# Changes to an antibody Fv against a cupin type-2 domain-containing protein

The target is a cupin type-2 domain-containing protein from Actinomycetes.

Target sequence: MAGHDPLTLASTLAPFDFQTLAPFNDSAFCFFYGDKLPASDWELHPDTDELLLILRGKVTVEILTDTDSHRIPLTAGQFVIVPKGHWHRHLDVDHVVELFYTPGTTIESTAEDPRTA

Starting VH and VL, each numbered sequentially: VH: QVQLVQSGAEVKKPGSSVKVSCKASGGTLSKGSLSWVRQAPGQGLEWMGWIFPLSGITNYAQKFQGRVIITADESSNTAYMELNSLKSEDTAVYYCAKVVVIEEIIDDEPYYPYFSIWGQGTMVTVSS VL: DIVLTQTPLSLPVSLGDQASISCRSSQSISSGLHGNYLHWYLQKPGQSPKLLIYKISNRASGVPDRFSGSGSGTDFTLKISRVEAEDLGVYFCSQLSPYPGITFGAGTKLELK

Co-folded model of the target and the binder:
Amino acid sequence: MAGHDPLTLASTLAPFDFQTLAPFNDSAFCFFYGDKLPASDWELHPDTDELLLILRGKVTVEILTDTDSHRIPLTAGQFVIVPKGHWHRHLDVDHVVELFYTPGTTIESTAEDPRTA
Amino acid sequence: QVQLVQSGAEVKKPGSSVKVSCKASGGTLSKGSLSWVRQAPGQGLEWMGWIFPLSGITNYAQKFQGRVIITADESSNTAYMELNSLKSEDTAVYYCAKVVVIEEIIDDEPYYPYFSIWGQGTMVTVSS
Amino acid sequence: DIVLTQTPLSLPVSLGDQASISCRSSQSISSGLHGNYLHWYLQKPGQSPKLLIYKISNRASGVPDRFSGSGSGTDFTLKISRVEAEDLGVYFCSQLSPYPGITFGAGTKLELK
């Protein structure tokens, strides 16, 4: 058994290349480093909640409800839980190291508003 | 340029174990993950597991859980795959492999394509 | 487990032909920040496999532009615009997910008629 140090490991990764840290239940904790990204595509996880934890840098996570958009700015030490069945994306990624736990299936959309597609 | 050089071919009896080595040269084993993949004669590729050598964390394919042990020794820059309780169905070429990211510059802009590095393969024959 | 089904299993061609190989996944494949990724490998006779295409459509370092990848959801395609002798071999799609790991399709043998 060992402690995990994604911040040390992140210095060896290219931007937006993820790496698995540890298995956990029926999935794994992973992380990535992202240098700059104005907006990602939309993701949705139909069956599972998702953990996004910011270890360094900053990002805004946008989460859609049926009618609204919630933009949640995050910096180091902060996290958000993305509820299952909700479209979400990353905005204004700025030199972020993000630990993520994303079990289950992921669906993508390139639409401007994935709720109307 | 990192290269992966594997240990030589082995002939084993059923019920025994095999340990294949994979030594990195021209760079460090410690970046990213290293996978072991096997290929039975005339068959496709089968992922066995991976290790992140810097942390020592491993993940094994369900089929091999309990029979495979993947380790890495940073001091010798070498990874190992041990497969226990060998059966004739384990006759295969065993590969170590990594995917790395390379910086390339096109029109004065950097980009980061992937590149794979595979060992030459190690034939393990299991026969009575 | 994520199952990848390749078609065809054998693809006879003449040099200069266009070739197209399909990979169908049992689960949706992502190219986003947290998803599982789809890659393509070529294994030439007597050689180790070699990465061709990563994350659906990106050519690996050193791969000629006659190779292209496309697809979304569960349906993915590798195309070779003009087959050369050096392209002969077995093509595998693979997926990489954080858990449980990597799986491969069964392979498509590209061979001369």
């Amino acid at each position: 058994m060992a402690g995990h140090d994604p911040l040390t490991l992140a210095s060896t990764l290219a931007p937006f290349d993820f790496q698995t840290l540890a298995p956990f239940n029926d999935s794994a904790f992973c992380f990535f480093y992202g240098d700059k990204l104005p907006a990602s595509d939309w993701e949705l996880h139909p069956d599972t909640d998702e953990l996004l934890l910011i270890l360094r840098g900053k990002v805004t996570v946008e989460i859609l409800t049926d009618t609204d958009s919630h933009r949640i700015p995050l910096t180091a030490g902060q996290f958000v839980i993305v509820p299952k069945g909700h479209w979400h994306r990353h905005l204004d990624v700025d030199h972020v190291v993000e630990l993520f736990y994303t079990p289950g299936t992921t669906i993508e959309s390139t639409a401007e508003d994935p709720r109307t597609a | 340029q990192v290269q992966l050089v594997q240990s030589g071919a082995e002939v084993k009896k059923p019920g025994s174990s095999v340990k294949v080595s994979c030594k990195a040269s021209g760079g460090t084993l410690s970046k990213g993950s290293l996978s072991w993949v096997r290929q039975a004669p005339g068959q496709g590729l089968e992922w066995m597991g991976w290790i992140f050598p810097l942390s020592g964390i491993t993940n094994y394919a369900q089929k091999f859980q309990g029979r495979v042990i993947i380790t890495a020794d940073e001091s010798s820059n070498t990874a190992y795959m041990e497969l226990n309780s060998l059966k004739s169905e384990d006759t295969a070429v065993y590969y170590c492999a990594k995917v790395v990211v390379i910086e390339e510059i096109i029109d004065d802009e950097p980009y980061y394509p992937y590149f794979s590095i595979w060992g030459q393969g190690t034939m393990v024959t299991v026969s009575s | 487990d994520i199952v990848l089904t390749q078609t065809p299993l054998s693809l006879p061609v003449s040099l200069g032909d266009q070739a197209s190989i399909s990979c169908r996944s049992s689960q949706s494949i992502s190219s986003g920040l947290h998803g599982n990724y789809l890659h393509w490998y070529l294994q030439k006779p007597g050689q180790s496999p070699k990465l061709l295409i990563y994350k659906i459509s990106n050519r690996a370092s050193g791969v000629p532009d006659r190779f292209s990848g496309s697809g979304s959801g569960t349906d993915f395609t590798l195309k070779i615009s003009r087959v050369e002798a050096e392209d002969l071999g077995v093509y595998f799609c693979s997926q990489l997910s954080p858990y449980p790991g990597i799986t491969f399709g069964a392979g498509t043998k590209l061979e001369l008629k």

Every structure and binding outcome here is a computed prediction; none is measured.

## Round 1: L to D at VL 33, L to F at VL 96

VL L33 rests against target F16, F32, S40 and H90, and VL L96 against target F18. Carrying aspartate and phenylalanine in their place, the binder is predicted to be greatly impaired and cannot be placed reliably. Burying a charge among aromatic rings is a plausible cause, although neither change is isolated.

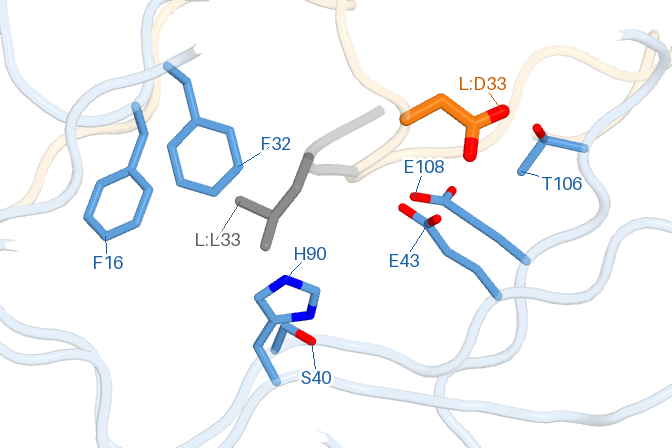
L to D at VL 33, overlaid on the parent pose, with the old side chain gray, the new orange, and target residues including F16, F32 and H90 blue. Here and below, any dashes link polar atoms that lie close in one sampled model; the text goes by what most predictions agree on, which may be fewer bonds.

## Round 2: G to D at VL 32

The backbone of VL G32, in CDR-L1, hydrogen-bonds to target E108. Should aspartate be adopted, the target is expected to be held more weakly. No dependable pose emerges; the carboxylate may repel E108, or the loop may need glycine's flexibility.

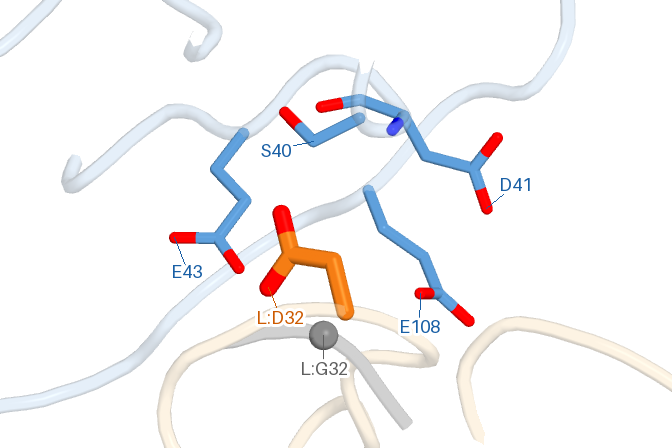
G to D at VL 32, near target D41, E43 and E108.

## Round 3: P to R at VL 98

VL P98, in CDR-L3, lies against target F18 and C30. With arginine, predicted binding improves, and this variant becomes the parent sequence.

VL R98 keeps both contacts and hydrogen-bonds to target T106 and the backbones of T102 and G104. Its own backbone bonds to target T20. The gain probably reflects arginine's reach and its hydrogen-bond donors, which proline lacks.

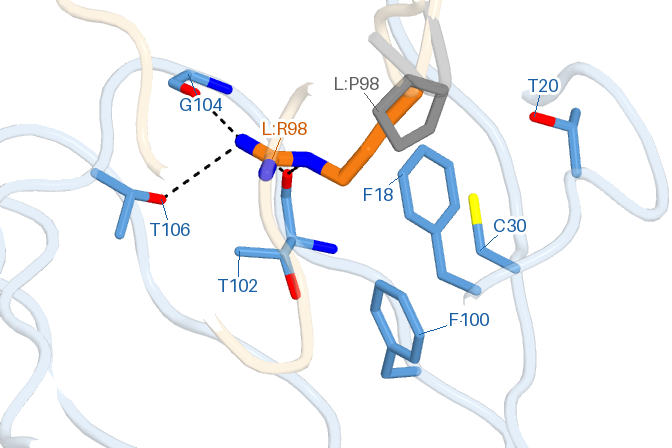
P to R at VL 98, with target F18, T20, T102, G104 and T106.

## Round 4: R to G at VL 98, Y to W at VL 99

VL R98 makes the bonds just described, while VL Y99 contacts target P23, D26, S27 and A28. By the model's reckoning, the variant is a far weaker binder than the parent sequence. Its placement is uncertain. Losing arginine's bonds could be responsible, as could tryptophan's bulk.

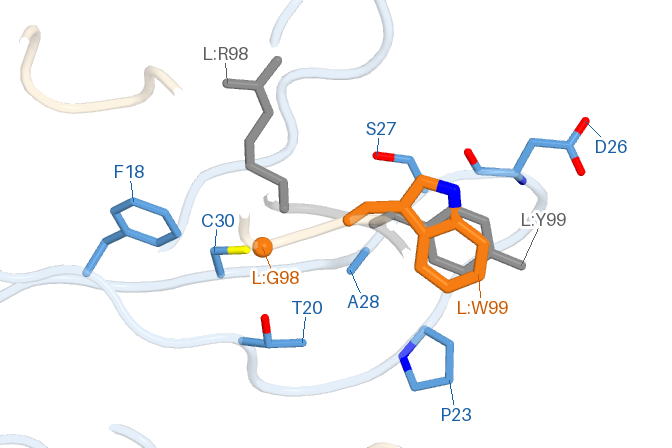
R to G at VL 98 and Y to W at VL 99, near target F18, T20, D26 and S27.

## Round 5: V to I at VH 101, Y to E at VL 99

VH V101, in CDR-H3, touches target A14, and VL Y99 meets the patch around target S27. With both changes, the modelled association seems to deteriorate.

VH I101 additionally reaches target D17, but VL E99 retains only S27, and VH F52 and VL R98 lose their contacts with target T20. Reduced packing at VL 99 is a likely cause, though the isoleucine may contribute.

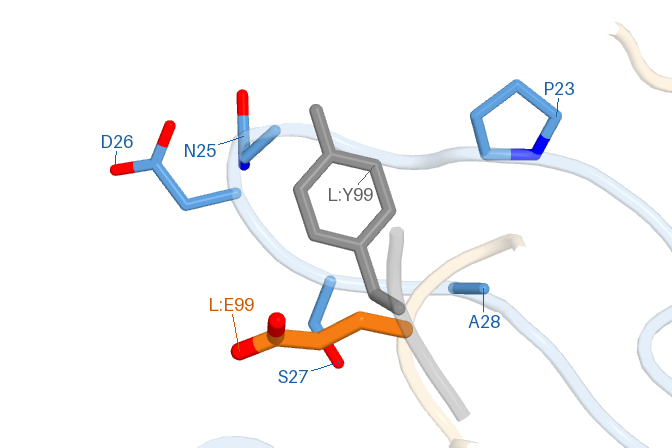
Y to E at VL 99, beside target P23, D26 and S27.

## Round 6: Y to R at VL 99

Here VL Y99, which lies against target P23 and D26 through A28, changes alone. Predicted affinity turns out much lower, with no trustworthy pose. A positive charge near D26 is apparently no substitute for the fit of tyrosine's ring.

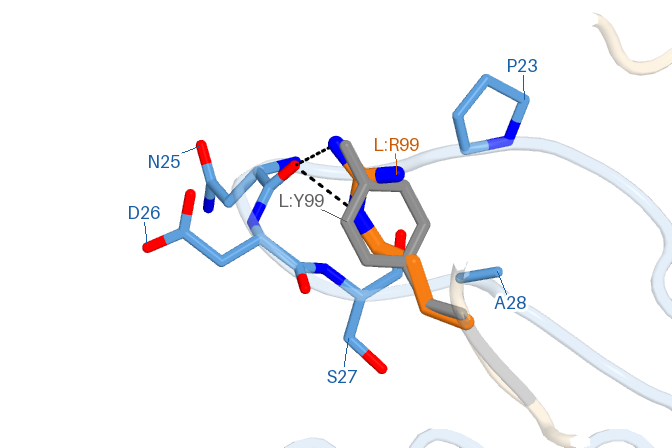
Y to R at VL 99, beside target D26, S27 and A28.

## Round 7: I to R at VH 57, Y to G at VH 112

VH I57, in CDR-H2, contacts target H4 and P23; VH Y112, in CDR-H3, contacts target P15. Carrying both changes, the binder is severely impaired in computed binding, and its position is unresolved. Either may remove useful nonpolar packing.

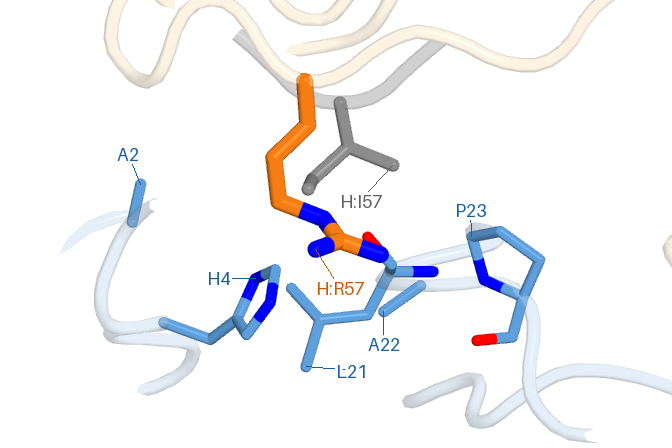
I to R at VH 57, overlaid on the parent pose near target H4, L21 and P23.

## Round 8: S to H at VL 28 and VL 30

VL S28 grazes target T105 and T106, while VL S30 contacts T106 and hydrogen-bonds to target E108. Should both histidines be adopted, a weaker hold is predicted.

VL H28 brushes T106, and VL H30 keeps its packing but not the hydrogen bond. VL G32 also loses its bond to E108, and VL R98 those to target G104 and T106. The larger rings apparently disturb the neighbouring polar network.

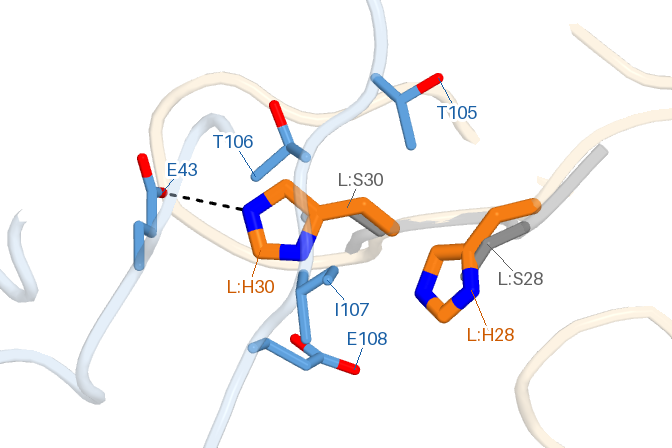
S to H at VL 28 and VL 30, near target T105, T106 and E108.

## Round 9: T to L at VH 58, S to W at VL 31

VH T58 scarcely reaches target P23, and the VL S31 backbone bonds to target E108. Modelled binding deteriorates sharply versus the parent sequence. Without a reliable pose the cause is uncertain, but tryptophan may crowd CDR-L1 away from E108.

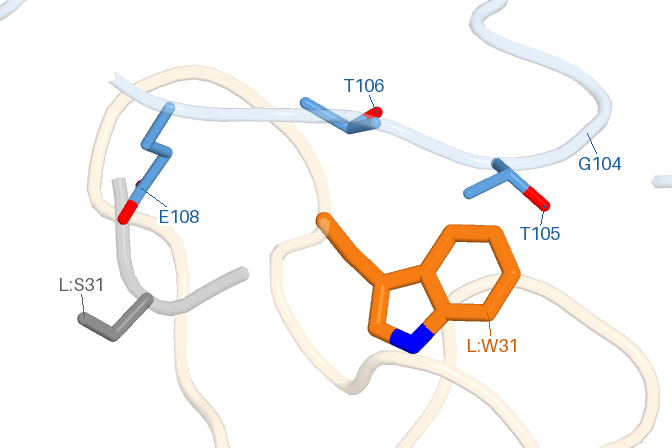
S to W at VL 31, overlaid on the parent pose near target T106 and E108.

## Round 10: H to R at VL 34

VL H34 sits among target F32, L52, F100 and T102, hydrogen-bonding to target E43, E50 and E98. By the model's reckoning, the arginine variant is a weaker binder.

VL R34 forms salt bridges with those glutamates but loses L52 and T102. The bonds from VL L33 to E43 and from VL R98 to target G104 also disappear. Shape seems to matter more than complementary charge in this pocket.

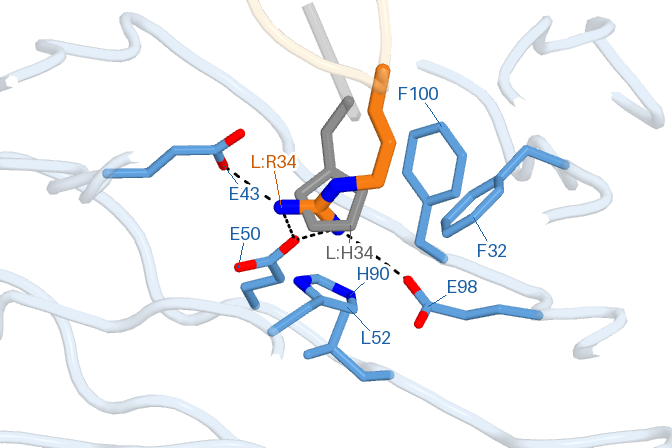
H to R at VL 34, among target E43, E50, E98 and F100.

## Round 11: G to L at VL 35, Y to D at VL 99

VL G35 lightly touches target F18, and VL Y99 lies against the patch containing target D26. With these changes, the predicted association deteriorates greatly, leaving no credible pose. This fits the earlier replacements of the tyrosine, although leucine could also strain CDR-L1.

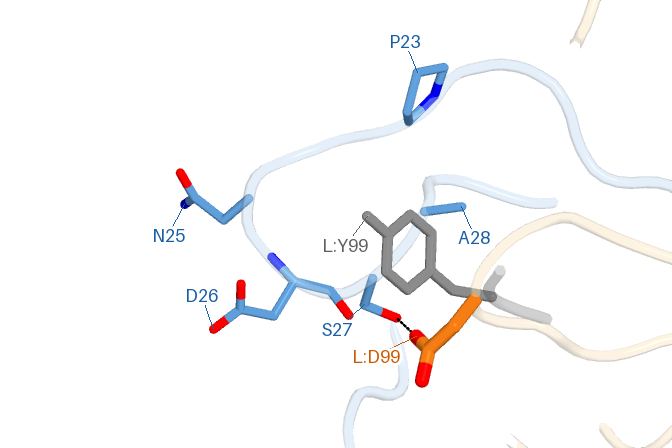
Y to D at VL 99, beside target P23, D26 and S27.

## Round 12: L to I at VL 33, L to R at VL 96

VL L33 contacts target F16, F32, S40 and H90, with a backbone bond to target E43; VL L96 touches target F18. Computed affinity turns out higher, and both changes join VL R98 in the parent sequence.

VL I33 preserves the packing but not the backbone bond. VL R96 still touches F18, bonds to its backbone and forms a salt bridge with target D17. These additions plausibly explain the gain, but neither change is tested alone.

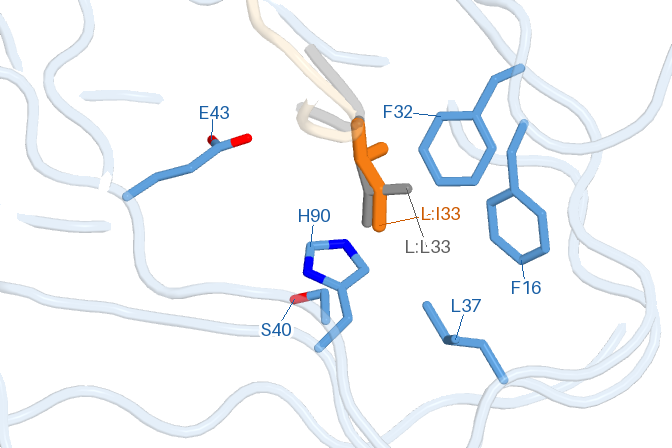
L to I at VL 33, among target F16, F32, S40 and H90.

## Round 13: S to I at VH 30, R to Y at VL 96

VH S30, in CDR-H1, skims target T12, while VL R96 engages target D17 and F18. Carrying isoleucine and tyrosine, the binder is predicted to be greatly impaired relative to the parent sequence.

VH I30 makes no consistent contact. VL Y96 rests on F18 without the salt bridge or hydrogen bond, a loss that probably outweighs new packing of VH Y112 against target A14 and P15. A cost from the VH change remains possible.

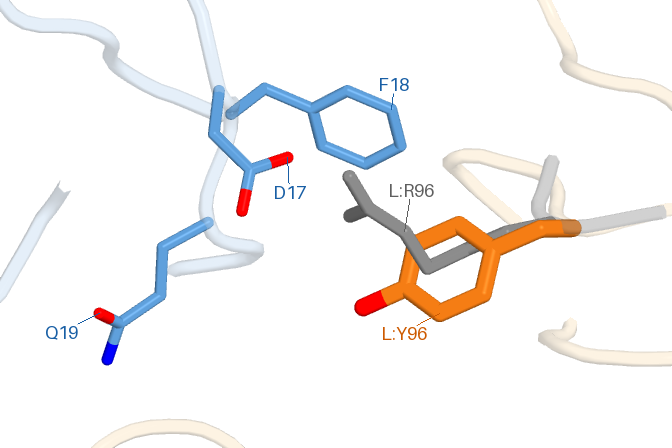
R to Y at VL 96, beside target D17, F18 and Q19.

## Round 14: K to H at VH 31, I to V at VH 57

VH K31 only brushes target T12, and VH I57 contacts target H4. Should both changes be adopted, the target is expected to be held about equally tightly, so the parent sequence stays.

VH H31 settles against T12, and VH V57 meets target P23 instead of H4. These modest shifts may offset one another.

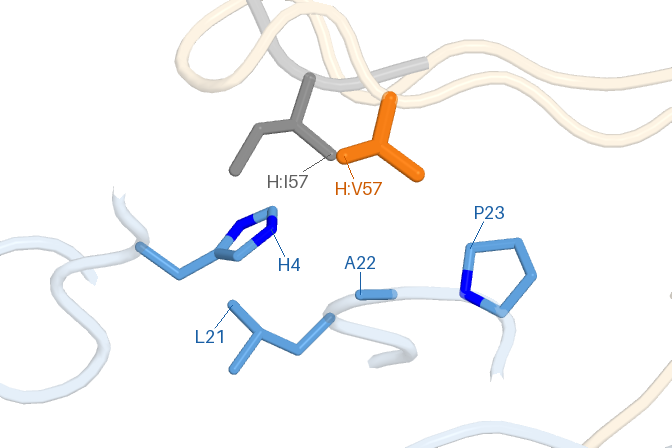
I to V at VH 57, near target H4 and P23.

## What the predictions favor

The best design combines L to I at VL 33, L to R at VL 96 and P to R at VL 98. It is predicted to bind far better than the start, with moderate confidence in the modelled interface.

Final sequences: VH: QVQLVQSGAEVKKPGSSVKVSCKASGGTLSKGSLSWVRQAPGQGLEWMGWIFPLSGITNYAQKFQGRVIITADESSNTAYMELNSLKSEDTAVYYCAKVVVIEEIIDDEPYYPYFSIWGQGTMVTVSS VL: DIVLTQTPLSLPVSLGDQASISCRSSQSISSGIHGNYLHWYLQKPGQSPKLLIYKISNRASGVPDRFSGSGSGTDFTLKISRVEAEDLGVYFCSQRSRYPGITFGAGTKLELK

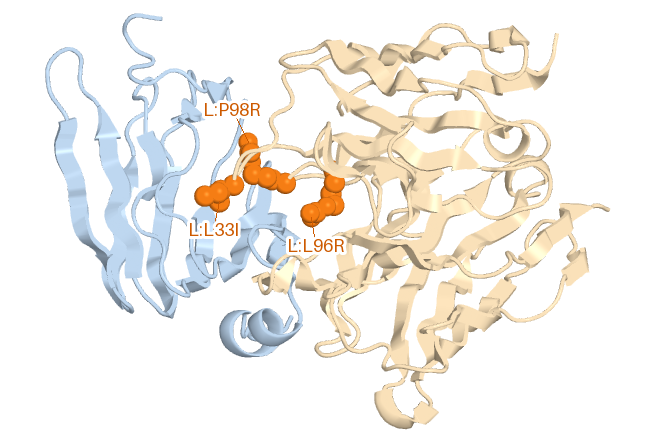
The final complex, with the target pale blue, the binder pale orange and side chains that differ from the start as orange spheres.

The predictions favor an interface carried mainly by VL. In CDR-L3, they favor arginine at 96 beside target D17 and F18, arginine at 98 reaching the target's T102 to T106 loop, and tyrosine at 99. In CDR-L1, they favor small residues at 30 to 32 beside target E108, an aliphatic side chain at 33, and histidine at 34 in the glutamate-lined pocket. VH supplies mostly nonpolar packing and appears to tolerate valine at 57.

They disfavor adding charge merely because an opposite charge is nearby, as arginine at VL 34 or 99 illustrates, and they disfavor aspartate at VL 32. Paired changes also suggest avoiding bulk near target E108, acids at VL 33 or 99, and loss of nonpolar packing at VH 57 and 112.